Engineer: A methionine lies in a loop of this site, close to an acidic stretch and a tryptophan on a strand. The target is a DUF5619 domain-containing protein from Desulfobulbaceae, and the binder is a nanobody, numbered sequentially along its chain.

Target: MQEIHITVDGIALDFETAKNIALAVAEKEGDEPMLISWNDRARDKHSPSCVKCELHGAPGWEVYGRNHGGRVRISVNKDDYVFIYS

Starting nanobody: QVQLQESGGGLVQAGGSLRLSCAASGRTISDYVMGWFRQAPGKEREFVAAVSRSGRSTYNADSVKGRFTISRDNAKNTVSLQMNSLKPEDTAVYYCAADKYSATDAGEYNYWGQGTQVTVSS

Co-folded model of the target and the binder:
């Protein structure tokens, strides 16, 4: 799975802004990207919500994304937000 | 606006099969990821399956992997869910949904059908 690291400085991020930035990068990197999983560390929320919080020392949302067609992992501000796209 | 209408629900014996259909109107579904979600009594709505805009990629929840198949026909503006090897725990109201980008997150889906009941007897 490709990893992309984005640093956003000079503005206050929220989840929707981070998601829109990540989407623009995902659309550049692939055809028909779909958001498979994500994590919002500050709100302690992730998607899919039904996956376990941790599997073998890795976050459940990350394992899920990798195993369900994730092709790019986009980290915003040192994993404050992570989006896994197909 | 997209209007979605599910059909094909009903009562089926465990081990049986059922095919759900979702007809869309108002706009073509070719610009949307299409998904199926379900909600059992007393539980939150959960992801079942999704299909990419072109239909080239599909994703299934682990609980239905290998048993359920999502497909779409953009020319007919429909999406379907073939459900095989049904279990009592598959009993739920099944919803068709559409969103431009998200596959698995019910909270991101903008358009929803009314739901169709599936009941699997033991």
């Amino acid at each position: 799975m490709q990893e992309i690291h984005i640093t956003v400085d000079g503005i206050a991020l929220d989840f929707e802004t981070a998601k829109n930035i990540a989407l623009a990068v995902a659309e550049k990197e692939g055809d028909e990207p779909m958001l498979i999983s994500w994590n919002d560390r500050a709100r302690d929320k992730h998607s899919p919500s039904c996956v376990k919080c941790e599997l073998h020392g890795a976050p459940g949302w990350e394992v899920y994304g990798r195993n369900h067609g994730g092709r790019v992992r986009i980290s915003v501000n040192k994993d404050d937000y992570v989006f896994i796209y197909s | 606006q997209v209007q979605l209408q599910e059909s094909g629900g009903g009562l089926v014996q465990a081990g049986g099969s059922l095919r759900l259909s979702c007809a869309a109107s108002g706009r073509t579904i070719s610009d949307y990821v299409m998904g199926w979600f379900r909600q059992a009594p007393g539980k939150e709505r959960e992801f079942v399956a999704a299909v990419s805009r072109s239909g080239r990629s599909t994703y299934n929840a682990d609980s239905v992997k290998g048993r359920f198949t999502i497909s779409r026909d953009n020319a007919k503006n429909t999406v379907s869910l073939q459900m095989n090897s049904l279990k009592p725990e598959d009993t739920a109201v099944y919803y068709c949904a559409a969103d431009k980008y998200s596959a698995t997150d019910a909270g991101e889906y903008n358009y929803w059908g009314q739901g169709t009941q599936v009941t699997v007897s033991s």

How do they meet?

Analyst: Every structure and binding outcome here is computed, not measured. That methionine, target Met34, touches binder Val33, Ser52, Tyr59 and Ala103. CDR2 meets the target's acidic Asp31 and Glu32, while CDR3 forms backbone hydrogen bonds with target Leu35 and reaches Trp38 and Lys19.

Engineer: What does the first trial, S52E in CDR2, do?

Analyst: The modelled interaction gets much weaker. Ser52 rests against target Met34, but the glutamate variant has no reliable pose. Repulsion from the target's acidic loop is one possible cause.

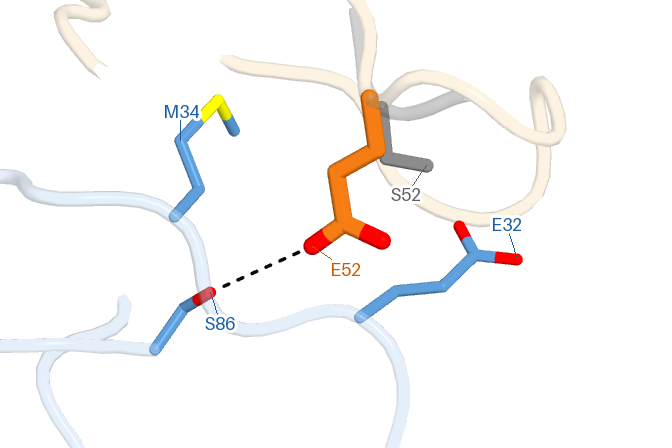
S52E near target Glu32, Met34 and Ser86, with the old side chain gray, the new one orange and target residues blue. Here and below, any dashes link polar atoms that lie close in one sampled model; the description keeps to bonds found in a majority of the models.

Engineer: And the opposite charge, S52K?

Analyst: That gives a weaker modelled interaction. Lysine keeps the Met34 contact and adds hydrogen bonds to target Ser86 and the Glu32 backbone, while binder Asp105 loses its bond to target Trp38. Since both charges fare poorly, size may matter here.

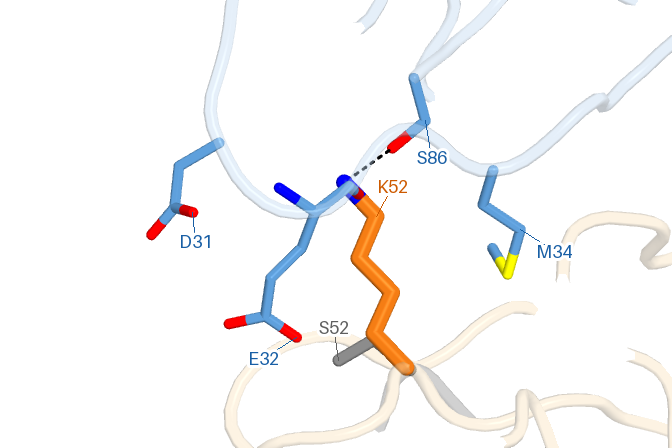
S52K with target Asp31, Glu32, Met34 and Ser86.

Engineer: What about R53Y, next door?

Analyst: The modelled interaction weakens. Like arginine, tyrosine lies against target Glu32, and it adds a backbone hydrogen bond. The contacts don't explain the decline, though a positive charge is removed beside an acidic loop.

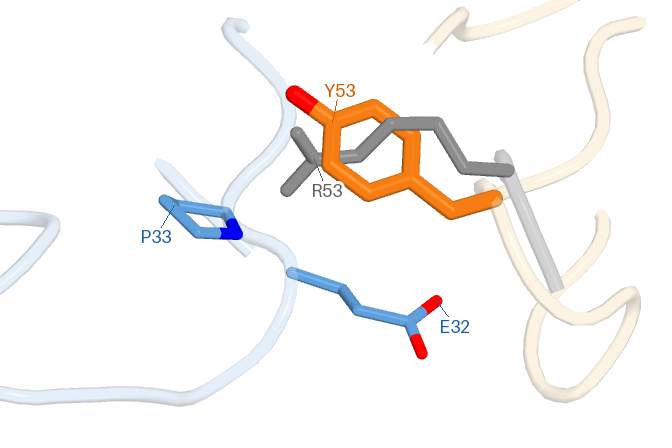
R53Y with target Glu32 and Pro33.

Engineer: How does Y59I in CDR2 fare?

Analyst: The modelled interaction gets stronger, and this becomes the running best. Isoleucine keeps tyrosine's contacts with target Met34, Ile36 and His68, giving up Gly69. A compact hydrophobic side chain may fit this patch better. Elsewhere, binder Asp105 gains a hydrogen bond to target Ser47, and binder Glu108 gains one to Trp38 and no longer sits near the like-charged Glu16.

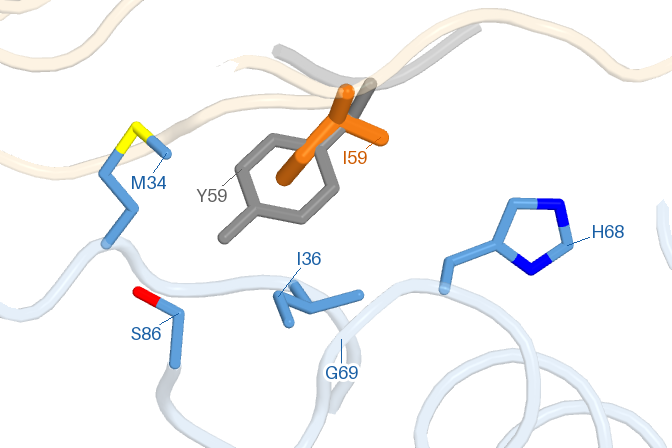
Y59I with target Met34, Ile36, His68 and Gly69.

Engineer: With Ile59 in place, what does T104L do in CDR3?

Analyst: It weakens the modelled interaction. Threonine hydrogen-bonds to the backbone of target Ile36 and touches Tyr64. Leucine contacts Ile36, Tyr64 and His68 but has no hydroxyl, and the extra packing apparently fails to compensate.

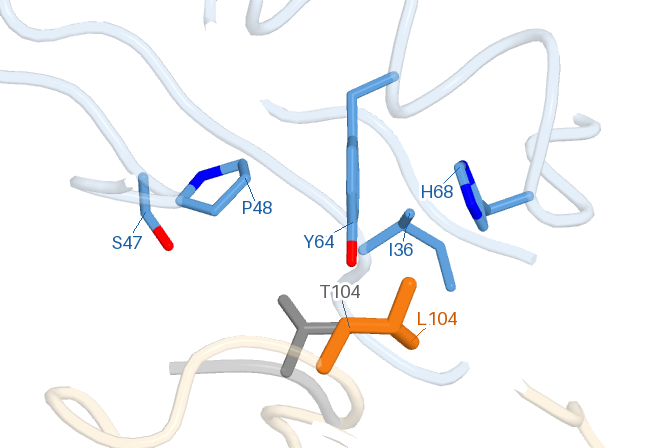
T104L with target Ile36, Tyr64 and His68.

Engineer: What about R56N, I59W and S102F together?

Analyst: The modelled interaction is far weaker, with no dependable pose. Asparagine cannot form Arg56's salt bridge to target Asp31. Large rings also replace Ile59, on the Met34 patch, and CDR3's Ser102, which only grazes target Leu35. Lost charge or crowding could be responsible.

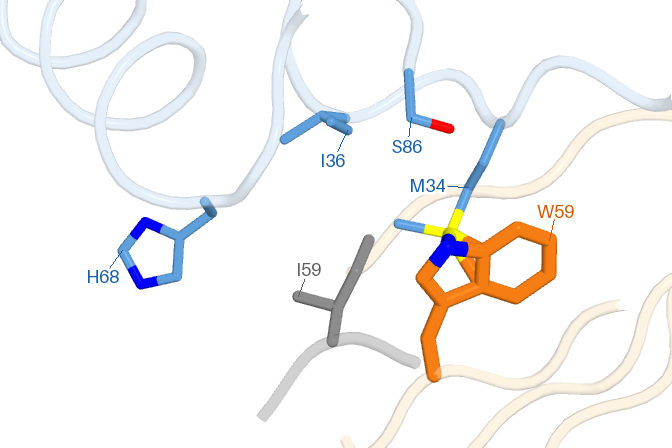
I59W with target Met34, Ile36 and His68.

Engineer: And I59V, A103V and T104S?

Analyst: This set makes the modelled interaction weaker. Val59 keeps target His68 but loses Met34 and Ile36. In CDR3, Val103 adds packing against target Leu35 and Ile36, while Ser104 touches Pro48 and Tyr64 but lacks threonine's bond to Ile36. Either loss could matter.

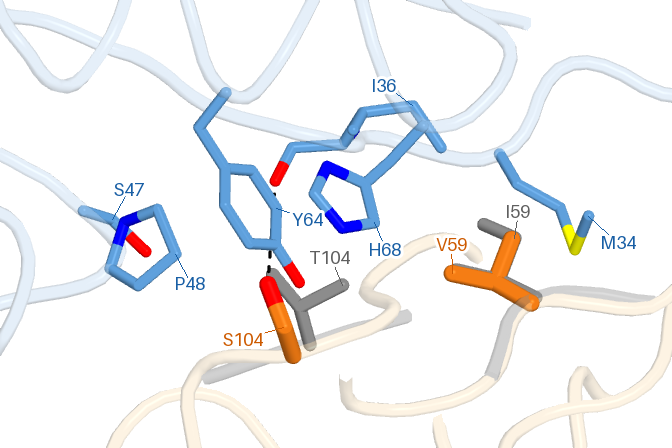
T104S and I59V with target Met34, Ile36, Pro48, Tyr64 and His68.

Engineer: What comes of S52V, S54K and Y101W?

Analyst: A much weaker modelled interaction. In the running best, both CDR2 serines hydrogen-bond to target Glu32 through their side chains. Valine and lysine lose those bonds, although the backbone bond from 54 survives. CDR3's Trp101 reproduces tyrosine's contacts with target Leu23 and Leu35, so suspicion falls on the lost hydroxyls, without proof.

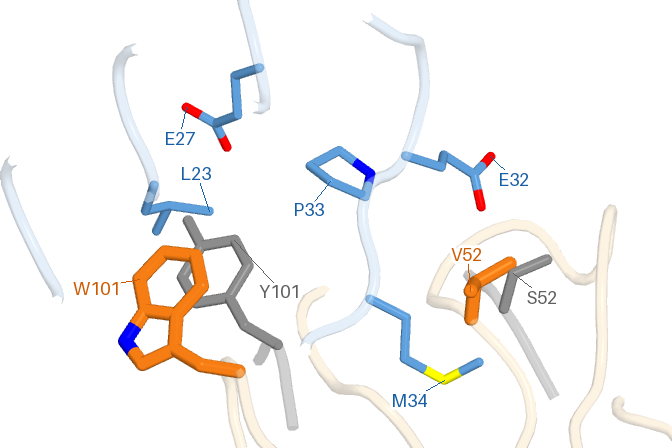
Y101W and S52V with target Leu23, Glu32 and Met34.

Engineer: What does S52I do alone?

Analyst: The modelled interaction gets weaker. Isoleucine lies against target Glu32 and Met34 but cannot make serine's hydrogen bond to Glu32. Binder Asp105 also loses its bond to target Ser47. Position 52 seems to suit a small hydroxyl side chain.

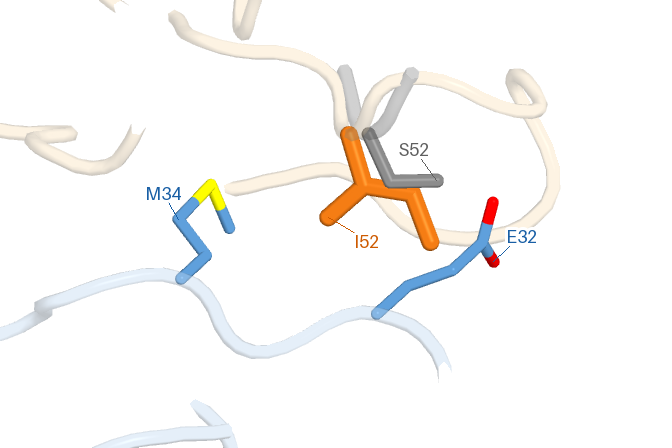
S52I with target Glu32 and Met34.

Engineer: How about Y101S, S102T and E108I, all in CDR3?

Analyst: The modelled interaction becomes much stronger, and all three carry forward in the running best. Ser101 retains the contact with target Leu23 and the backbone bond with Leu35, so neither needs a ring. Thr102 still only brushes Leu35. Ile108 trades glutamate's hydrogen bond to target Trp38 for packing against Phe15, Lys19 and Trp38. Two aromatic rings and lysine's carbon chain plausibly welcome a hydrophobic partner, but no mutation is tested alone.

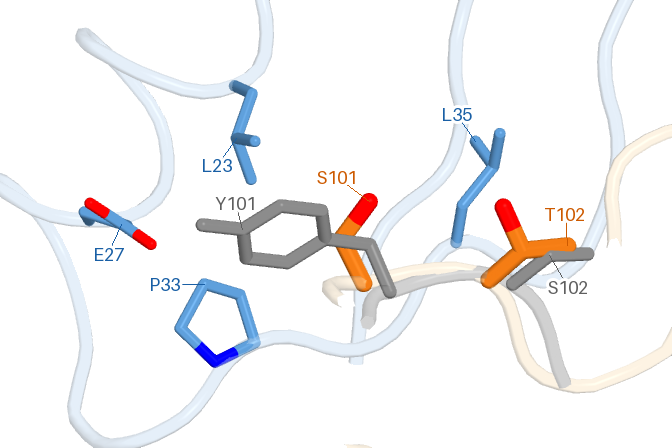
Y101S and S102T with target Leu23 and Leu35.

Engineer: From there, what do V51Y, R53Y and T102I give?

Analyst: The modelled interaction weakens sharply, and no pose can be trusted. Arg53 has a salt bridge to target Glu27 in the running best, which tyrosine cannot make. CDR2's Val51 and CDR3's Thr102 hardly reach target Met34 and Leu35, respectively, and their larger replacements may disturb the loops.

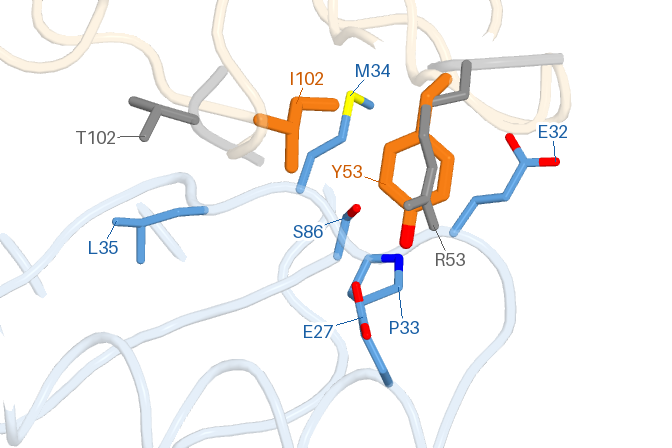
R53Y and T102I, laid onto the earlier design's pose, with target Glu27, Glu32 and Leu35.

Engineer: And K100E, D105G and I108S in CDR3?

Analyst: They leave the modelled interaction weaker. Position 100 has no steady target contact with either charge. Glycine removes Asp105's hydrogen bonds to target Trp38 and Ser47, while Ser108 loses Phe15 and only skims Lys19 and Trp38. Stripping the contacts around Trp38 is the likely cost.

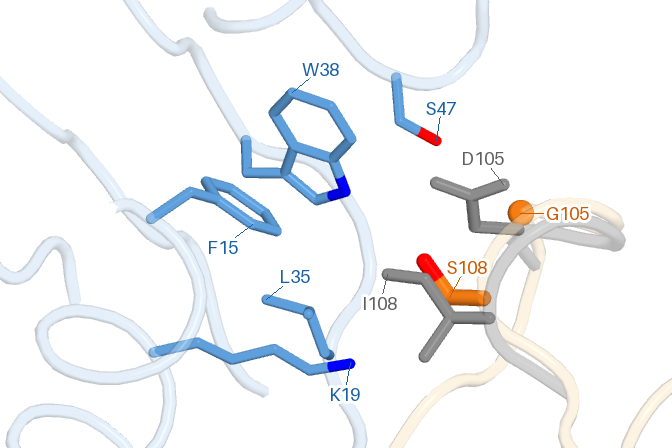
I108S and D105G with target Phe15, Lys19, Trp38 and Ser47.

Engineer: What happens with I59Y, T102S and I108S?

Analyst: The modelled interaction gets far weaker. Tyr59 keeps target Met34 and Ile36 and adds His68 and Ser86, while Ser102 remains marginal. Ser108 hydrogen-bonds to target Lys19 but gives up isoleucine's packing. This fits a hydrophobic preference at 108, though the return of tyrosine may also contribute.

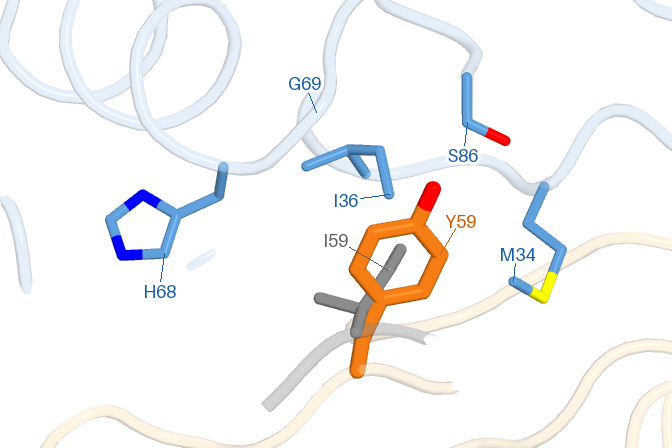
I59Y with target Met34, Ile36, His68 and Ser86.

Engineer: What about S57R, S101Y and A103I?

Analyst: The modelled interaction is greatly weakened. CDR2's Ser57 scarcely meets target Met34, whereas arginine bonds to Ser86 and the Asp31 and Glu32 backbones, but approaches the target's positive Arg71. Tyr101 bonds to target Glu27, and Ile103 adds packing on Leu35. Meanwhile, binder Arg53 loses its salt bridge and Ile59 leaves Met34, so the added bulk may displace existing contacts.

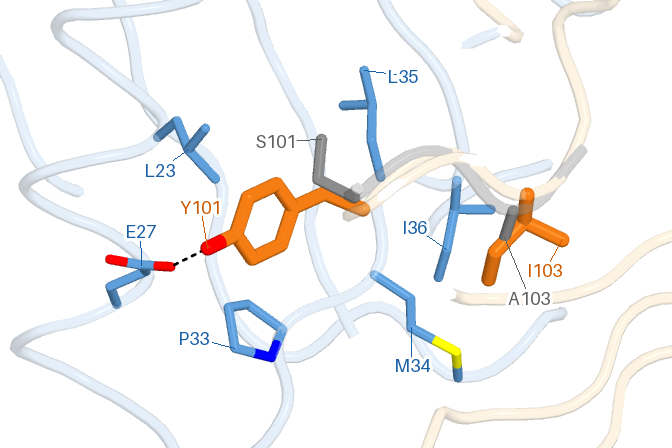
S101Y and A103I with target Leu23, Glu27, Met34 and Leu35.

Engineer: And T104Y by itself?

Analyst: It makes the modelled interaction much weaker. The ring meets target Ile36 and Tyr64, but threonine's bond to the Ile36 backbone disappears. Binder Ile59 also loses Ile36, and framework Asp62 loses its bond to target His68, suggesting that the ring pushes neighbouring contacts apart.

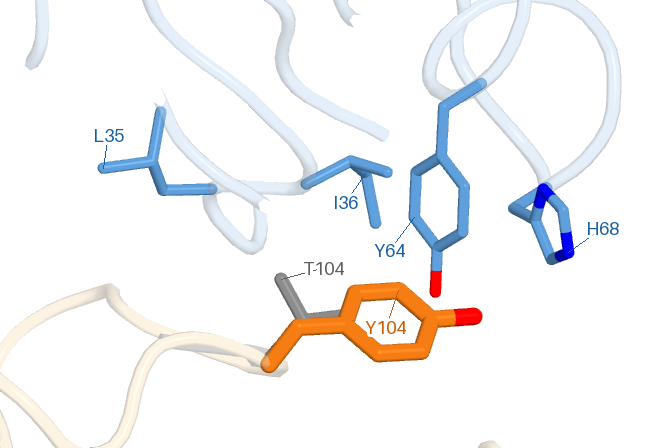
T104Y with target Ile36, Tyr64 and His68.

Engineer: How do I59Y, A103R and T104D compare?

Analyst: The modelled interaction is about unchanged, and the running best stays. Tyr59 touches target His68 instead of Met34 and Ile36, while Arg103 covers those two and bonds to the His68 backbone. Asp104 exchanges the Ile36 backbone bond for one to target Tyr64. The gains may offset the losses, so neither Ala103 nor Thr104 looks indispensable.

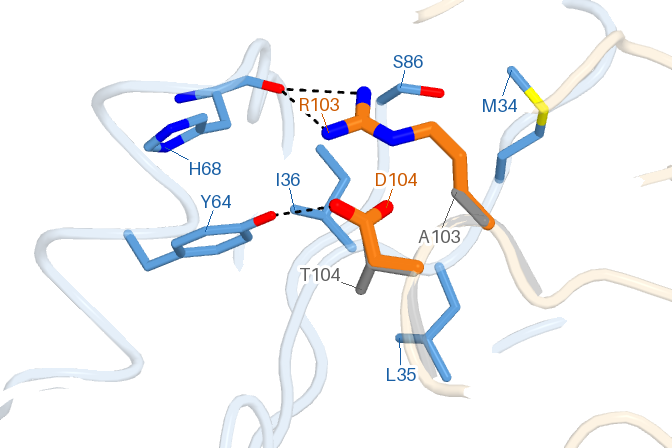
A103R and T104D with target Met34, Ile36, Tyr64 and His68.

Engineer: What does R53N do?

Analyst: It leaves the modelled interaction essentially level, so Arg53 stays. Asparagine loses the salt bridge to target Glu27 but keeps the backbone bond and packing with Glu32, which binder Arg56 now also lies against. Charge at 53 appears dispensable here, so tyrosine's problem may be its bulk.

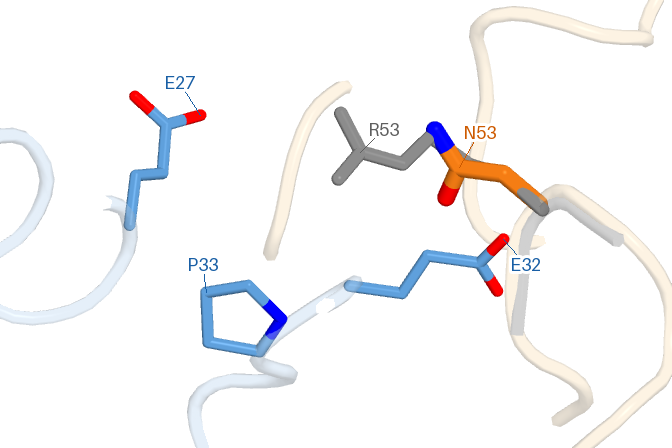
R53N with target Glu27 and Glu32.

Engineer: And S101I, A103I and D105S?

Analyst: The modelled interaction comes out far weaker. Ile101 adds contact with target Tyr85 and Ile103 with Leu35 and Ile36, both keeping their backbone bonds. Ser105 touches target Trp38 and bonds to Ser47 through its backbone, but aspartate's side-chain bonds to both are gone. That loss or crowding along CDR3 could explain it.

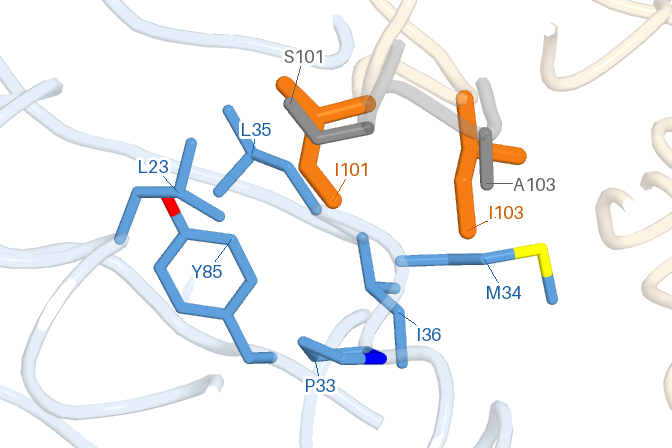
S101I and A103I with target Leu23, Met34, Leu35, Ile36 and Tyr85.

Engineer: Which design is best overall?

Analyst: The one carrying Y59I, Y101S, S102T and E108I. Its modelled interaction is much stronger than the starting nanobody's, and the predicted interface is moderately confident.

Final nanobody: QVQLQESGGGLVQAGGSLRLSCAASGRTISDYVMGWFRQAPGKEREFVAAVSRSGRSTINADSVKGRFTISRDNAKNTVSLQMNSLKPEDTAVYYCAADKSTATDAGIYNYWGQGTQVTVSS

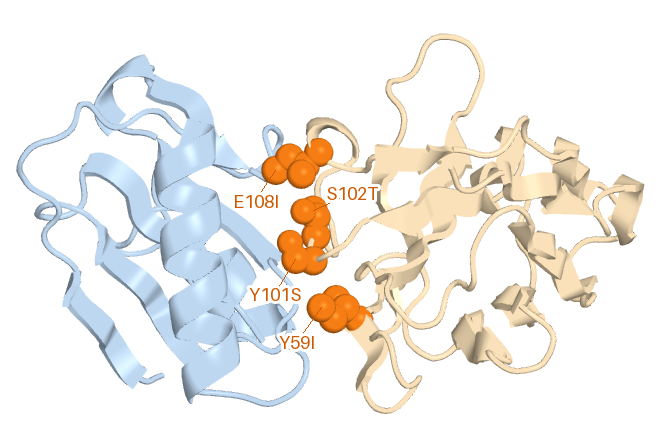
The final complex, with the target pale blue, the binder pale orange and the side chains that differ from the start as orange spheres.

Engineer: So what does this target want from a binder?

Analyst: The predictions favor compact hydrophobic side chains in two places: binder Ile59 against target Met34 and Ile36, and binder Ile108 against Phe15, Lys19 and Trp38, though the evidence for 108 comes only from combined mutations.

At the target's acidic loop, they favor serines at binder 52 and 54 bonding to Glu32, with Arg56 pairing with Asp31 and Glu32. Position 53 accepts arginine or asparagine.

In CDR3, small residues at 101 and 103 suffice for backbone pairing with target Leu35. Binder Thr104 and Asp105 supply hydrogen bonds to the Ile36 backbone, Trp38 and Ser47.

The predictions argue against larger side chains at 52, tyrosine at 53, leucine or tyrosine at 104 and, less certainly, shrinking 105 or 108. Extra packing that costs an existing hydrogen bond is usually a poor trade here.